A valine near the end of one target helix lies at the heart of this site, surrounded by hydrophobic side chains and flanked by charged ones. The target is an HTH crp-type domain-containing protein from Streptomycetaceae, possibly a single domain of it, and the binder is a 79-residue minibinder. All structures and binding outcomes here are computational predictions, and none has been measured.

Target sequence: MMLYSSTALWSILPDLDLPPATMRVLARLQSVQQPGGLIVESQVDMAGALGLSQVTVSRSMRTLRERNLVIGPRGAKRLHPLIAGYASSEDYERAAIEAVRRDDIPDITVPLYVQPPPRVGHAPPLSAVS

Starting binder: QAERAGLTAEERRERAKLLREFKQLFIEARAEVIRRGIDSPRTQRKYRKFRMIMIIFHLDGASIESLREVIELLKEIVQ

Here is the predicted structure of the unmutated complex.
């Protein structure tokens, strides 16, 4: 199955600061996803395919979920809509815009950009603004 | 790309106009997010939406429909 994948993941990847094994797991998820990012491969099968221990895959998946790169309930896990693969660029644009519009789709957590809300009266300027 | 092959001259002009409007609203939305901060659920939602627009939007490939939709989202952030 051939899927369209935007460059969004690649644009943020340097700032995600993922451990190497986690990057390998993320790449596996990208390669085996069903349209819309649906993940059906078990962690056991993923570990076998990557030559990693199940513990390493489990830790990697936890990191991906903590960053919202993988979202959704157990049993219906998926890649975040912004980095998922789709049948076409039009499908990507629609899904990405809907993800922005919905209040229940979290932002991808990027360690260098995610700050706690500033305290009243002492808010630091957002550095990305310049 | 596929978007280039599908547009008439009039559609290309409309897309260029929407792109200019998008760029202006993007600047305004960024200023609004900075001015308001992120100290409440409402301002956090606006900040989150603005950041997601920053991540996904590569202007060269966006359709006219998508540009219109993102422009509306940016207008909501500016309000």
């Amino acid at each position: 199955m051939m899927l369209y994948s935007s460059t969004a993941l690649w644009s943020i990847l340097p700032d995600l600061d993922l451990p190497p094994a986690t990057m390998r797991v993320l790449a596996r998820l990208q390669s085996v996803q069903q349209p819309g990012g649906l993940i059906v491969e078990s962690q056991v099968d993923m570990a076998g395919a990557l030559g990693l221990s199940q513990v390493t895959v489990s830790r990697s998946m936890r990191t991906l979920r903590e960053r919202n790169l993988v979202i959704g309930p157990r049993g219906a896990k998926r890649l975040h809509p912004l980095i998922a693969g789709y049948a076409s660029s039009e499908d990507y644009e629609r899904a990405a815009i809907e993800a922005v519009r919905r209040d229940d789709i979290p932002d991808i957590t990027v360690p260098l950009y995610v700050q706690p809300p500033p305290r009243v009266g002492h808010a630091p300027p957002l550095s990305a603004v310049s | 790309q596929a978007e280039r092959a599908g547009l008439t001259a009039e559609e290309r002009r409309e897309r260029a106009k929407l792109l200019r409007e998008f760029k202006q609203l993007f600047i305004e939305a960024r200023a609004e997010v900075i001015r308001r901060g992120i100290d409440s659920p409402r301002t956090q939602r606006k900040y989150r939406k603005f950041r997601m627009i920053m991540i996904i939007f590569h202007l060269d490939g966006a359709s006219i429909e998508s540009l219109r939709e993102v422009i509306e989202l940016l207008k909501e952030i500016v309000q």

That valine is the target's Val100. The binder's second helix lies across it and the target's Leu82, while its third helix meets the target's Glu93, Ile97 and Arg101. Every mutation is in the binder, and each mutant is compared with the working design, the best so far, from which it is made.

## Lys49Arg

Introducing Lys49Arg is predicted to leave binding intact. Like lysine, this second-helix arginine rests on the target's Val100 and hydrogen bonds to the backbone of Val100 and Arg101. The pose shifts and the salt bridge to the target's Asp103 lapses. Lysine stays.

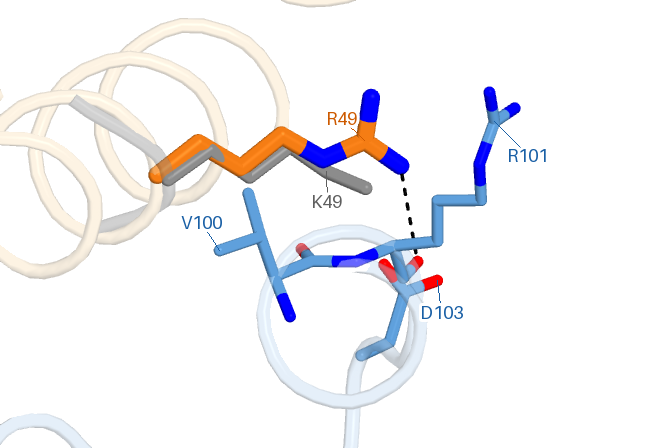
Lys49Arg (old side chain gray, new orange) with target Val100, Arg101 and Asp103 (blue), the old binder overlaid on the new pose. Each close-up shows one of several predicted models, with close polar atoms joined by dashes; the text goes by what most predictions agree on, which may be fewer bonds.

## Arg48Lys, Glu65Tyr and Leu73Phe

For Arg48Lys with Glu65Tyr and Leu73Phe, predicted binding is much lower. Lys48 keeps touching the target's Asp107 and adds backbone hydrogen bonds, while the third-helix aromatics reach the target's Arg94 and Ile97. However, the binder's Ile53 leaves Val100 and its Val70 leaves Ile97. Added bulk may disturb that packing, though no mutation is isolated.

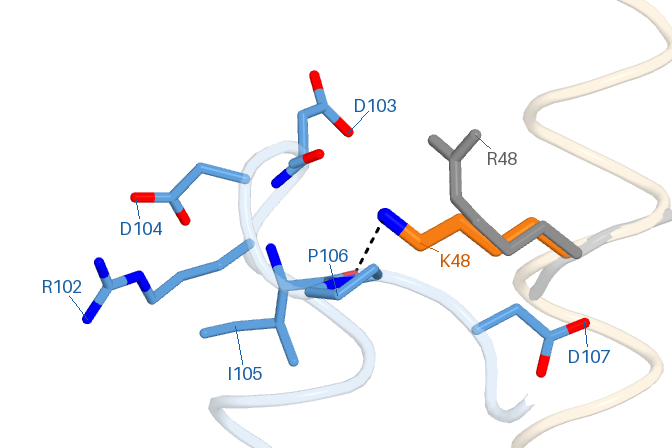
Arg48Lys with target residues Arg102 to Asp107, the old binder overlaid.

## Arg48Tyr

The Arg48Tyr variant is discarded, as it is modelled to bind far worse. Tyrosine extends from the target's Asp107 to Ile108 and Tyr113, but the pose shifts and the binder's Arg51 loses its salt bridge to Asp107. This acidic loop probably favors a positive charge over an aromatic ring.

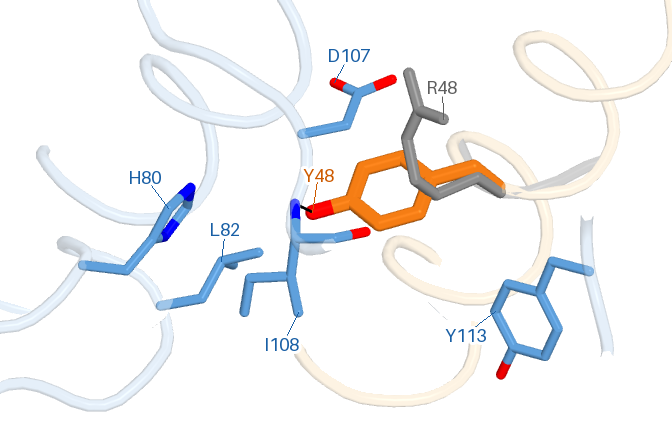
Arg48Tyr with target Asp107, Ile108 and Tyr113, the old binder overlaid.

## Arg48Asn, Lys49Tyr and Ser66Tyr

With Arg48Asn, Lys49Tyr and Ser66Tyr, computed binding goes down sharply. In a different pose, positions 48 and 49 lose steady contact, and Tyr66 lies against the target's Glu93 and Ile97 without serine's hydrogen bond. Either the lost charges or the added bulk could be responsible.

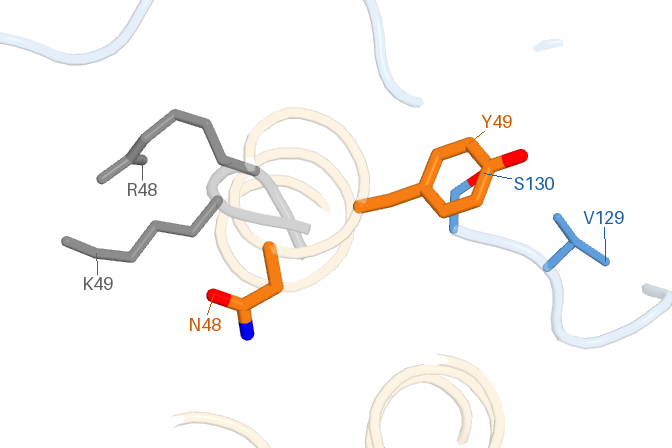
Lys49Tyr and Arg48Asn with target Val129 and Ser130, the old binder overlaid.

## Val33Thr, Arg45Gln and Ile56Ser

In the variant carrying Val33Thr, Arg45Gln and Ile56Ser, the binder's predicted hold is much weaker. Position 33 makes no steady contact, and Gln45 gains a hydrogen bond to the target's Asp103. Ser56 only grazes the target's Leu82 and Ala96, where isoleucine packed, and the binder's Ser63 releases Glu93. A hydroxyl may suit this hydrophobic patch poorly, but the effects cannot be separated.

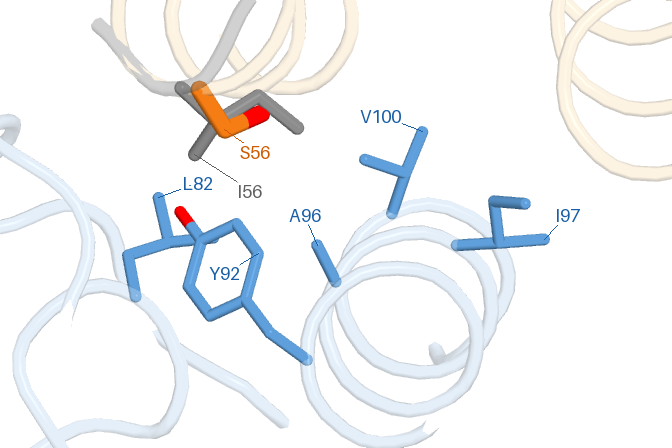
Ile56Ser with target Leu82, Tyr92 and Ala96.

## Tyr47Trp

Introducing Tyr47Trp is expected to lower binding. This second-helix tyrosine only brushes the target's Tyr113, and tryptophan finds no lasting partner. So small a contact change hardly explains the decline.

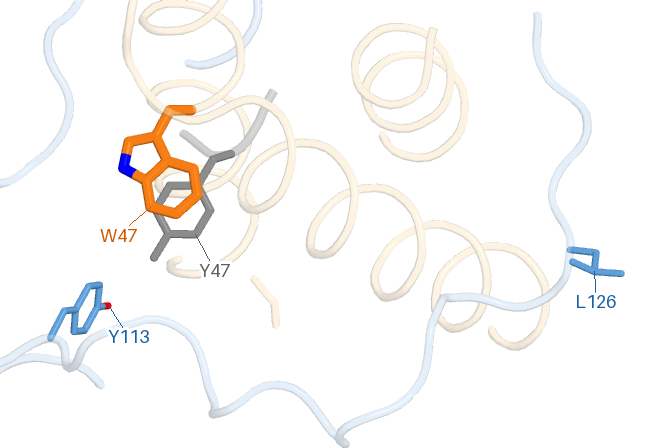
Tyr47Trp with target Tyr113 and Leu126.

## Arg30Leu

For Arg30Leu, modelled binding is far lower. Neither side chain at this first-helix position steadily touches the target, so the contacts offer no explanation.

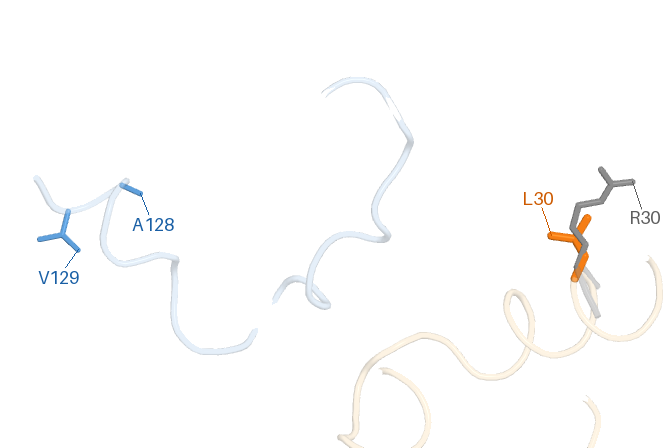
Arg30Leu with target Ala128 and Val129.

## Ile38Thr, Met52Tyr and Ile56Ala

The variant combining Ile38Thr, Met52Tyr and Ile56Ala is dropped, with far worse predicted binding and no reliable pose. The binder's loop residue Ile38 normally touches the target's Pro117, and its Met52 fits among Leu82, Ala99, Val100 and Asp107. A rigid ring may not fit where flexible methionine does, but any of these mutations could contribute.

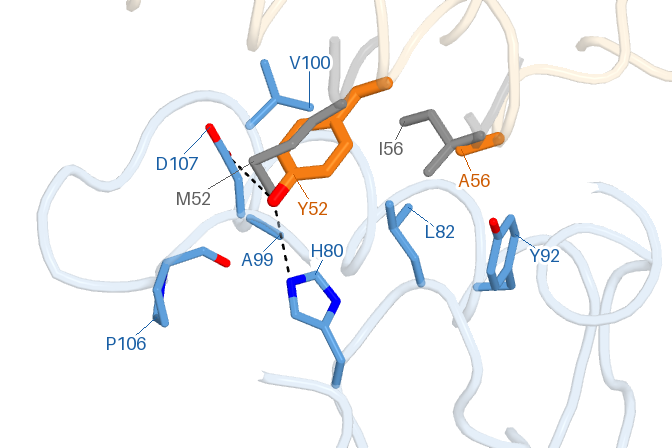
Met52Tyr and Ile56Ala with target Leu82, Tyr92, Ala99 and Val100.

## Ile56Ala

With Ile56Ala alone, predicted binding goes up. Position 56 trades the target's Leu82 and Ala96 for Tyr92, and the shifted pose brings the binder's Phe57 onto Glu93, Ala96 and Ile97. A small nonpolar side chain apparently makes room for its aromatic neighbour. The preceding mutant's loss therefore probably involves its other mutations. Ala56 enters the working design.

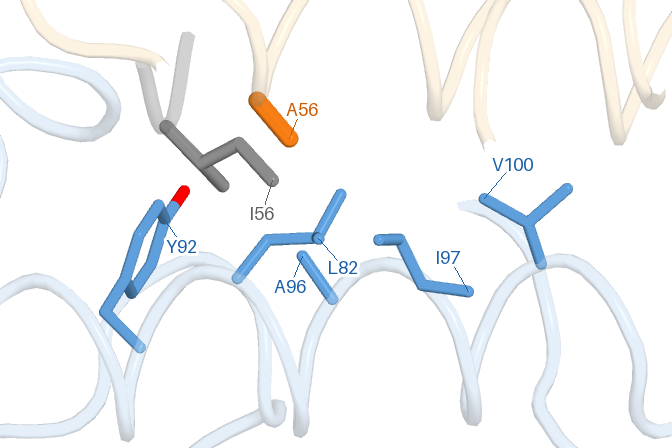
Ile56Ala with target Leu82, Tyr92, Ala96 and Ile97.

## Lys49Arg alongside Ala56

In the Lys49Arg variant, the computed hold on the target is essentially unchanged. Lysine now only rests on the target's Val100, and arginine restores the backbone hydrogen bonds to Val100 and Arg101. These bring no evident advantage, and the mutation is not kept.

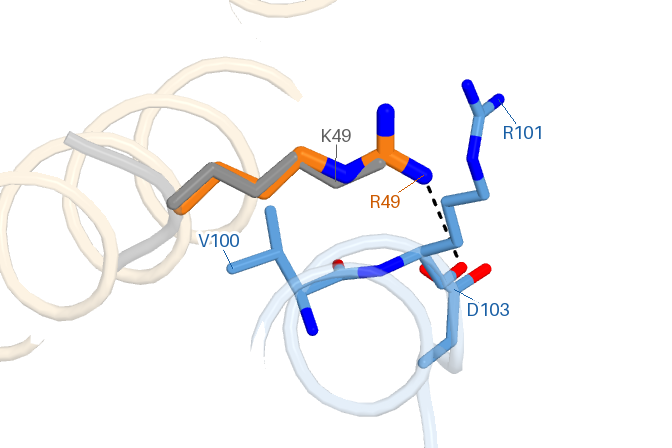
Lys49Arg with target Val100, Arg101 and Asp103.

## Ile34Ala, Ile38Leu and Lys49Arg

Introducing Ile34Ala, Ile38Leu and Lys49Arg is predicted to leave binding about level. Positions 34 and 38 lack steady contacts before and after. Arg49 makes its backbone hydrogen bonds and a salt bridge to the target's Asp103, and the binder's Met52 regains Asp107. The working design stands despite these additions.

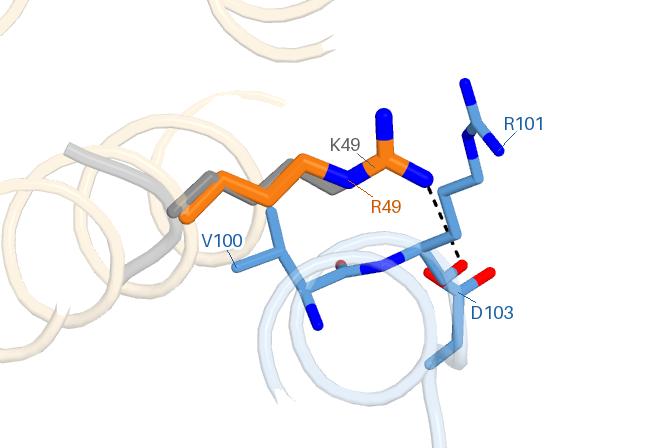
Lys49Arg beside target Val100, Arg101 and Asp103.

## Lys49Arg, Gly61Asp and Ser63His

For Lys49Arg with Gly61Asp and Ser63His, predicted binding is higher. Arg49 again engages the target's Val100, Arg101 and Asp103. In the loop before the third helix, His63 keeps serine's hydrogen bonding to the target's Glu93, extends it to Glu90 and lies against both. Asp61 brings a potentially repulsive charge near Glu93. Since Lys49Arg alone is neutral, histidine is a plausible source of the gain, but it is never tested separately. All three mutations are carried forward.

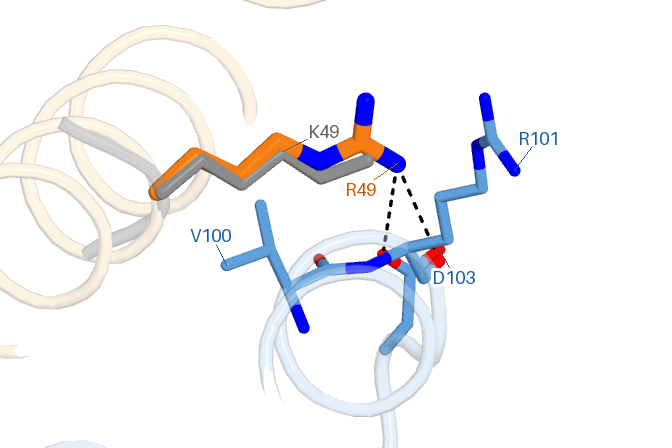
Lys49Arg near target Val100, Arg101 and Asp103.

## Ile38Tyr

The Ile38Tyr variant brings neither gain nor loss in modelled binding and is not retained. Where isoleucine has no steady partner, tyrosine meets the target's Ala123 and Pro124, and the binder's Arg30 and Tyr47 also reach this stretch. The proline-rich tail may be too mobile to reward contact.

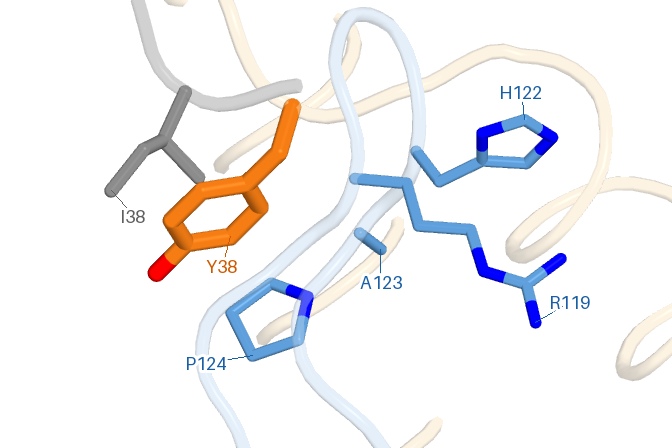
Ile38Tyr with target Arg119, His122, Ala123 and Pro124.

## Ile34Arg, Tyr47Ala and His58Gly

With Ile34Arg, Tyr47Ala and His58Gly, expected binding drops steeply. The pose changes, position 34 leaves the target's Arg119, and Ala47 finds Leu112. Glycine loses the histidine's hydrogen bond to the target's Thr7 and its packing on Thr7, Ala8 and Ser11. That loop anchor may matter, although this mutant does not isolate it.

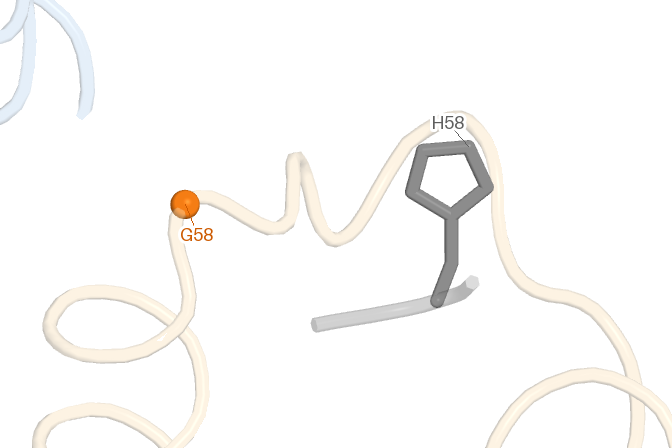
His58Gly with the old binder overlaid and no target residue near enough to draw.

## Arg48Gln

In the Arg48Gln variant, the predicted hold is far weaker. In the working design, arginine hydrogen bonds to the backbone of the target's Ala99, Val100, Arg102 and Ile105 and pairs with Asp103. Glutamine merely skims Tyr113, and the binder's Arg51 again loses Asp107. A shorter, neutral side chain seems unable to replace a guanidinium group among these oxygens.

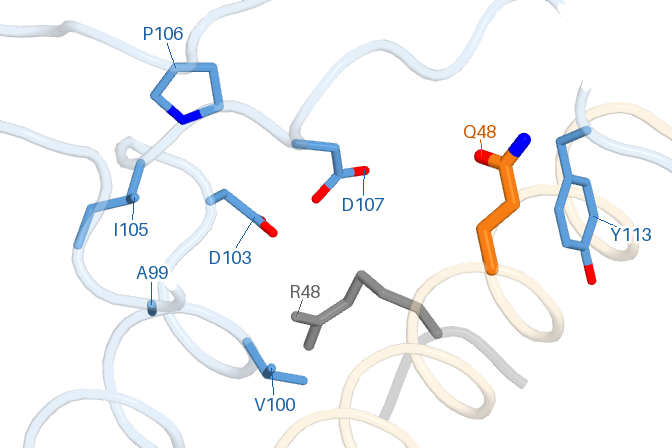
Arg48Gln with target Ala99, Val100, Asp103, Ile105 and Tyr113, the old binder overlaid.

## Ser66Arg

Introducing Ser66Arg is predicted to lower binding greatly, leaving no trustworthy pose. This third-helix serine sits against the target's Glu93 and hydrogen bonds to it. Arginine offers a complementary charge but is probably too large, consistent with the earlier Tyr66 mutant.

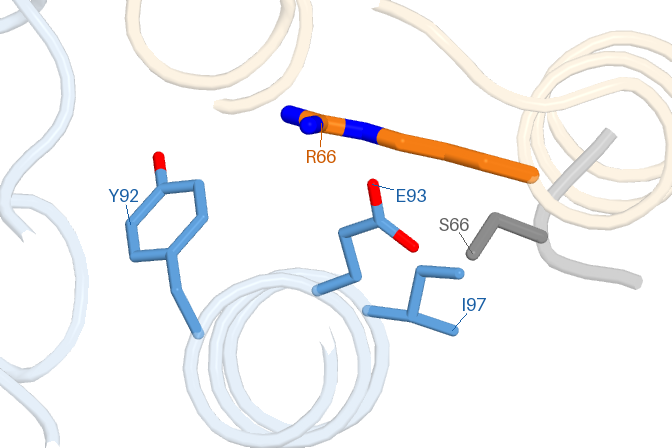
Ser66Arg with target Tyr92, Glu93 and Ile97.

## Arg30Phe

For Arg30Phe, computed binding is much lower. Position 30 has no steady contact before or after, yet the pose shifts and the binder's Arg48 loses its bonds to the target's Ala99, Val100 and Asp103. As with leucine, the effect appears indirect, perhaps acting through the binder's fold or charge.

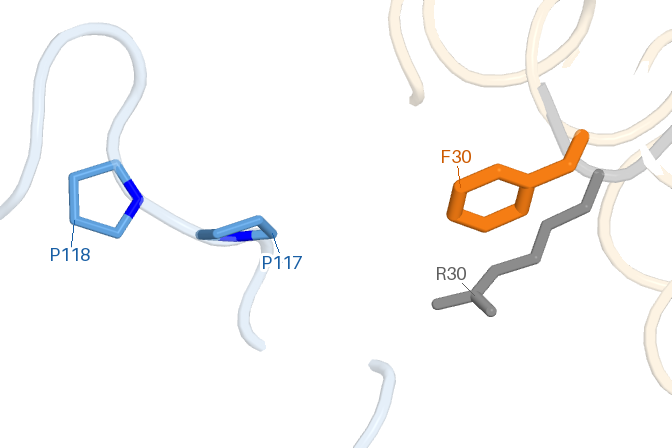
Arg30Phe with target Pro117 and Pro118.

## What the target favors

The best design carries Lys49Arg, Ile56Ala, Gly61Asp and Ser63His. It is predicted to bind far better than the starting binder, with a confidently modelled interface.

Final binder: QAERAGLTAEERRERAKLLREFKQLFIEARAEVIRRGIDSPRTQRKYRRFRMIMIAFHLDDAHIESLREVIELLKEIVQ

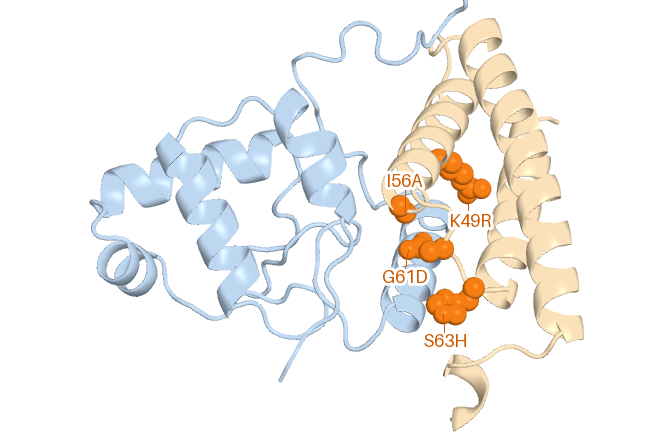
The final complex, with the target pale blue, the binder pale orange and mutated side chains as orange spheres.

The predictions favor positive side chains from the second helix against the target's Asp103, Asp107 and nearby backbone. Binder position 48 prefers arginine, supported by Arg45 and Arg51, while position 49 accepts lysine or arginine.

The target's Leu82, Ile97 and Val100 are covered by the binder's hydrophobic Met52, Ile53, Ile55, Phe57, Val70 and Leu73, with alanine favored at 56 to let Phe57 approach. At the edges, the best design places hydrogen-bonding side chains: His58 at the target's Thr7, His63 at Glu90 and Glu93, and a small Ser66 at Glu93.

The predictions argue against neutral residues at binder position 48, bulk at 66, hydrophobic replacements for Arg30 and tryptophan at 47. Extra contact with the target's tail brings no computed benefit.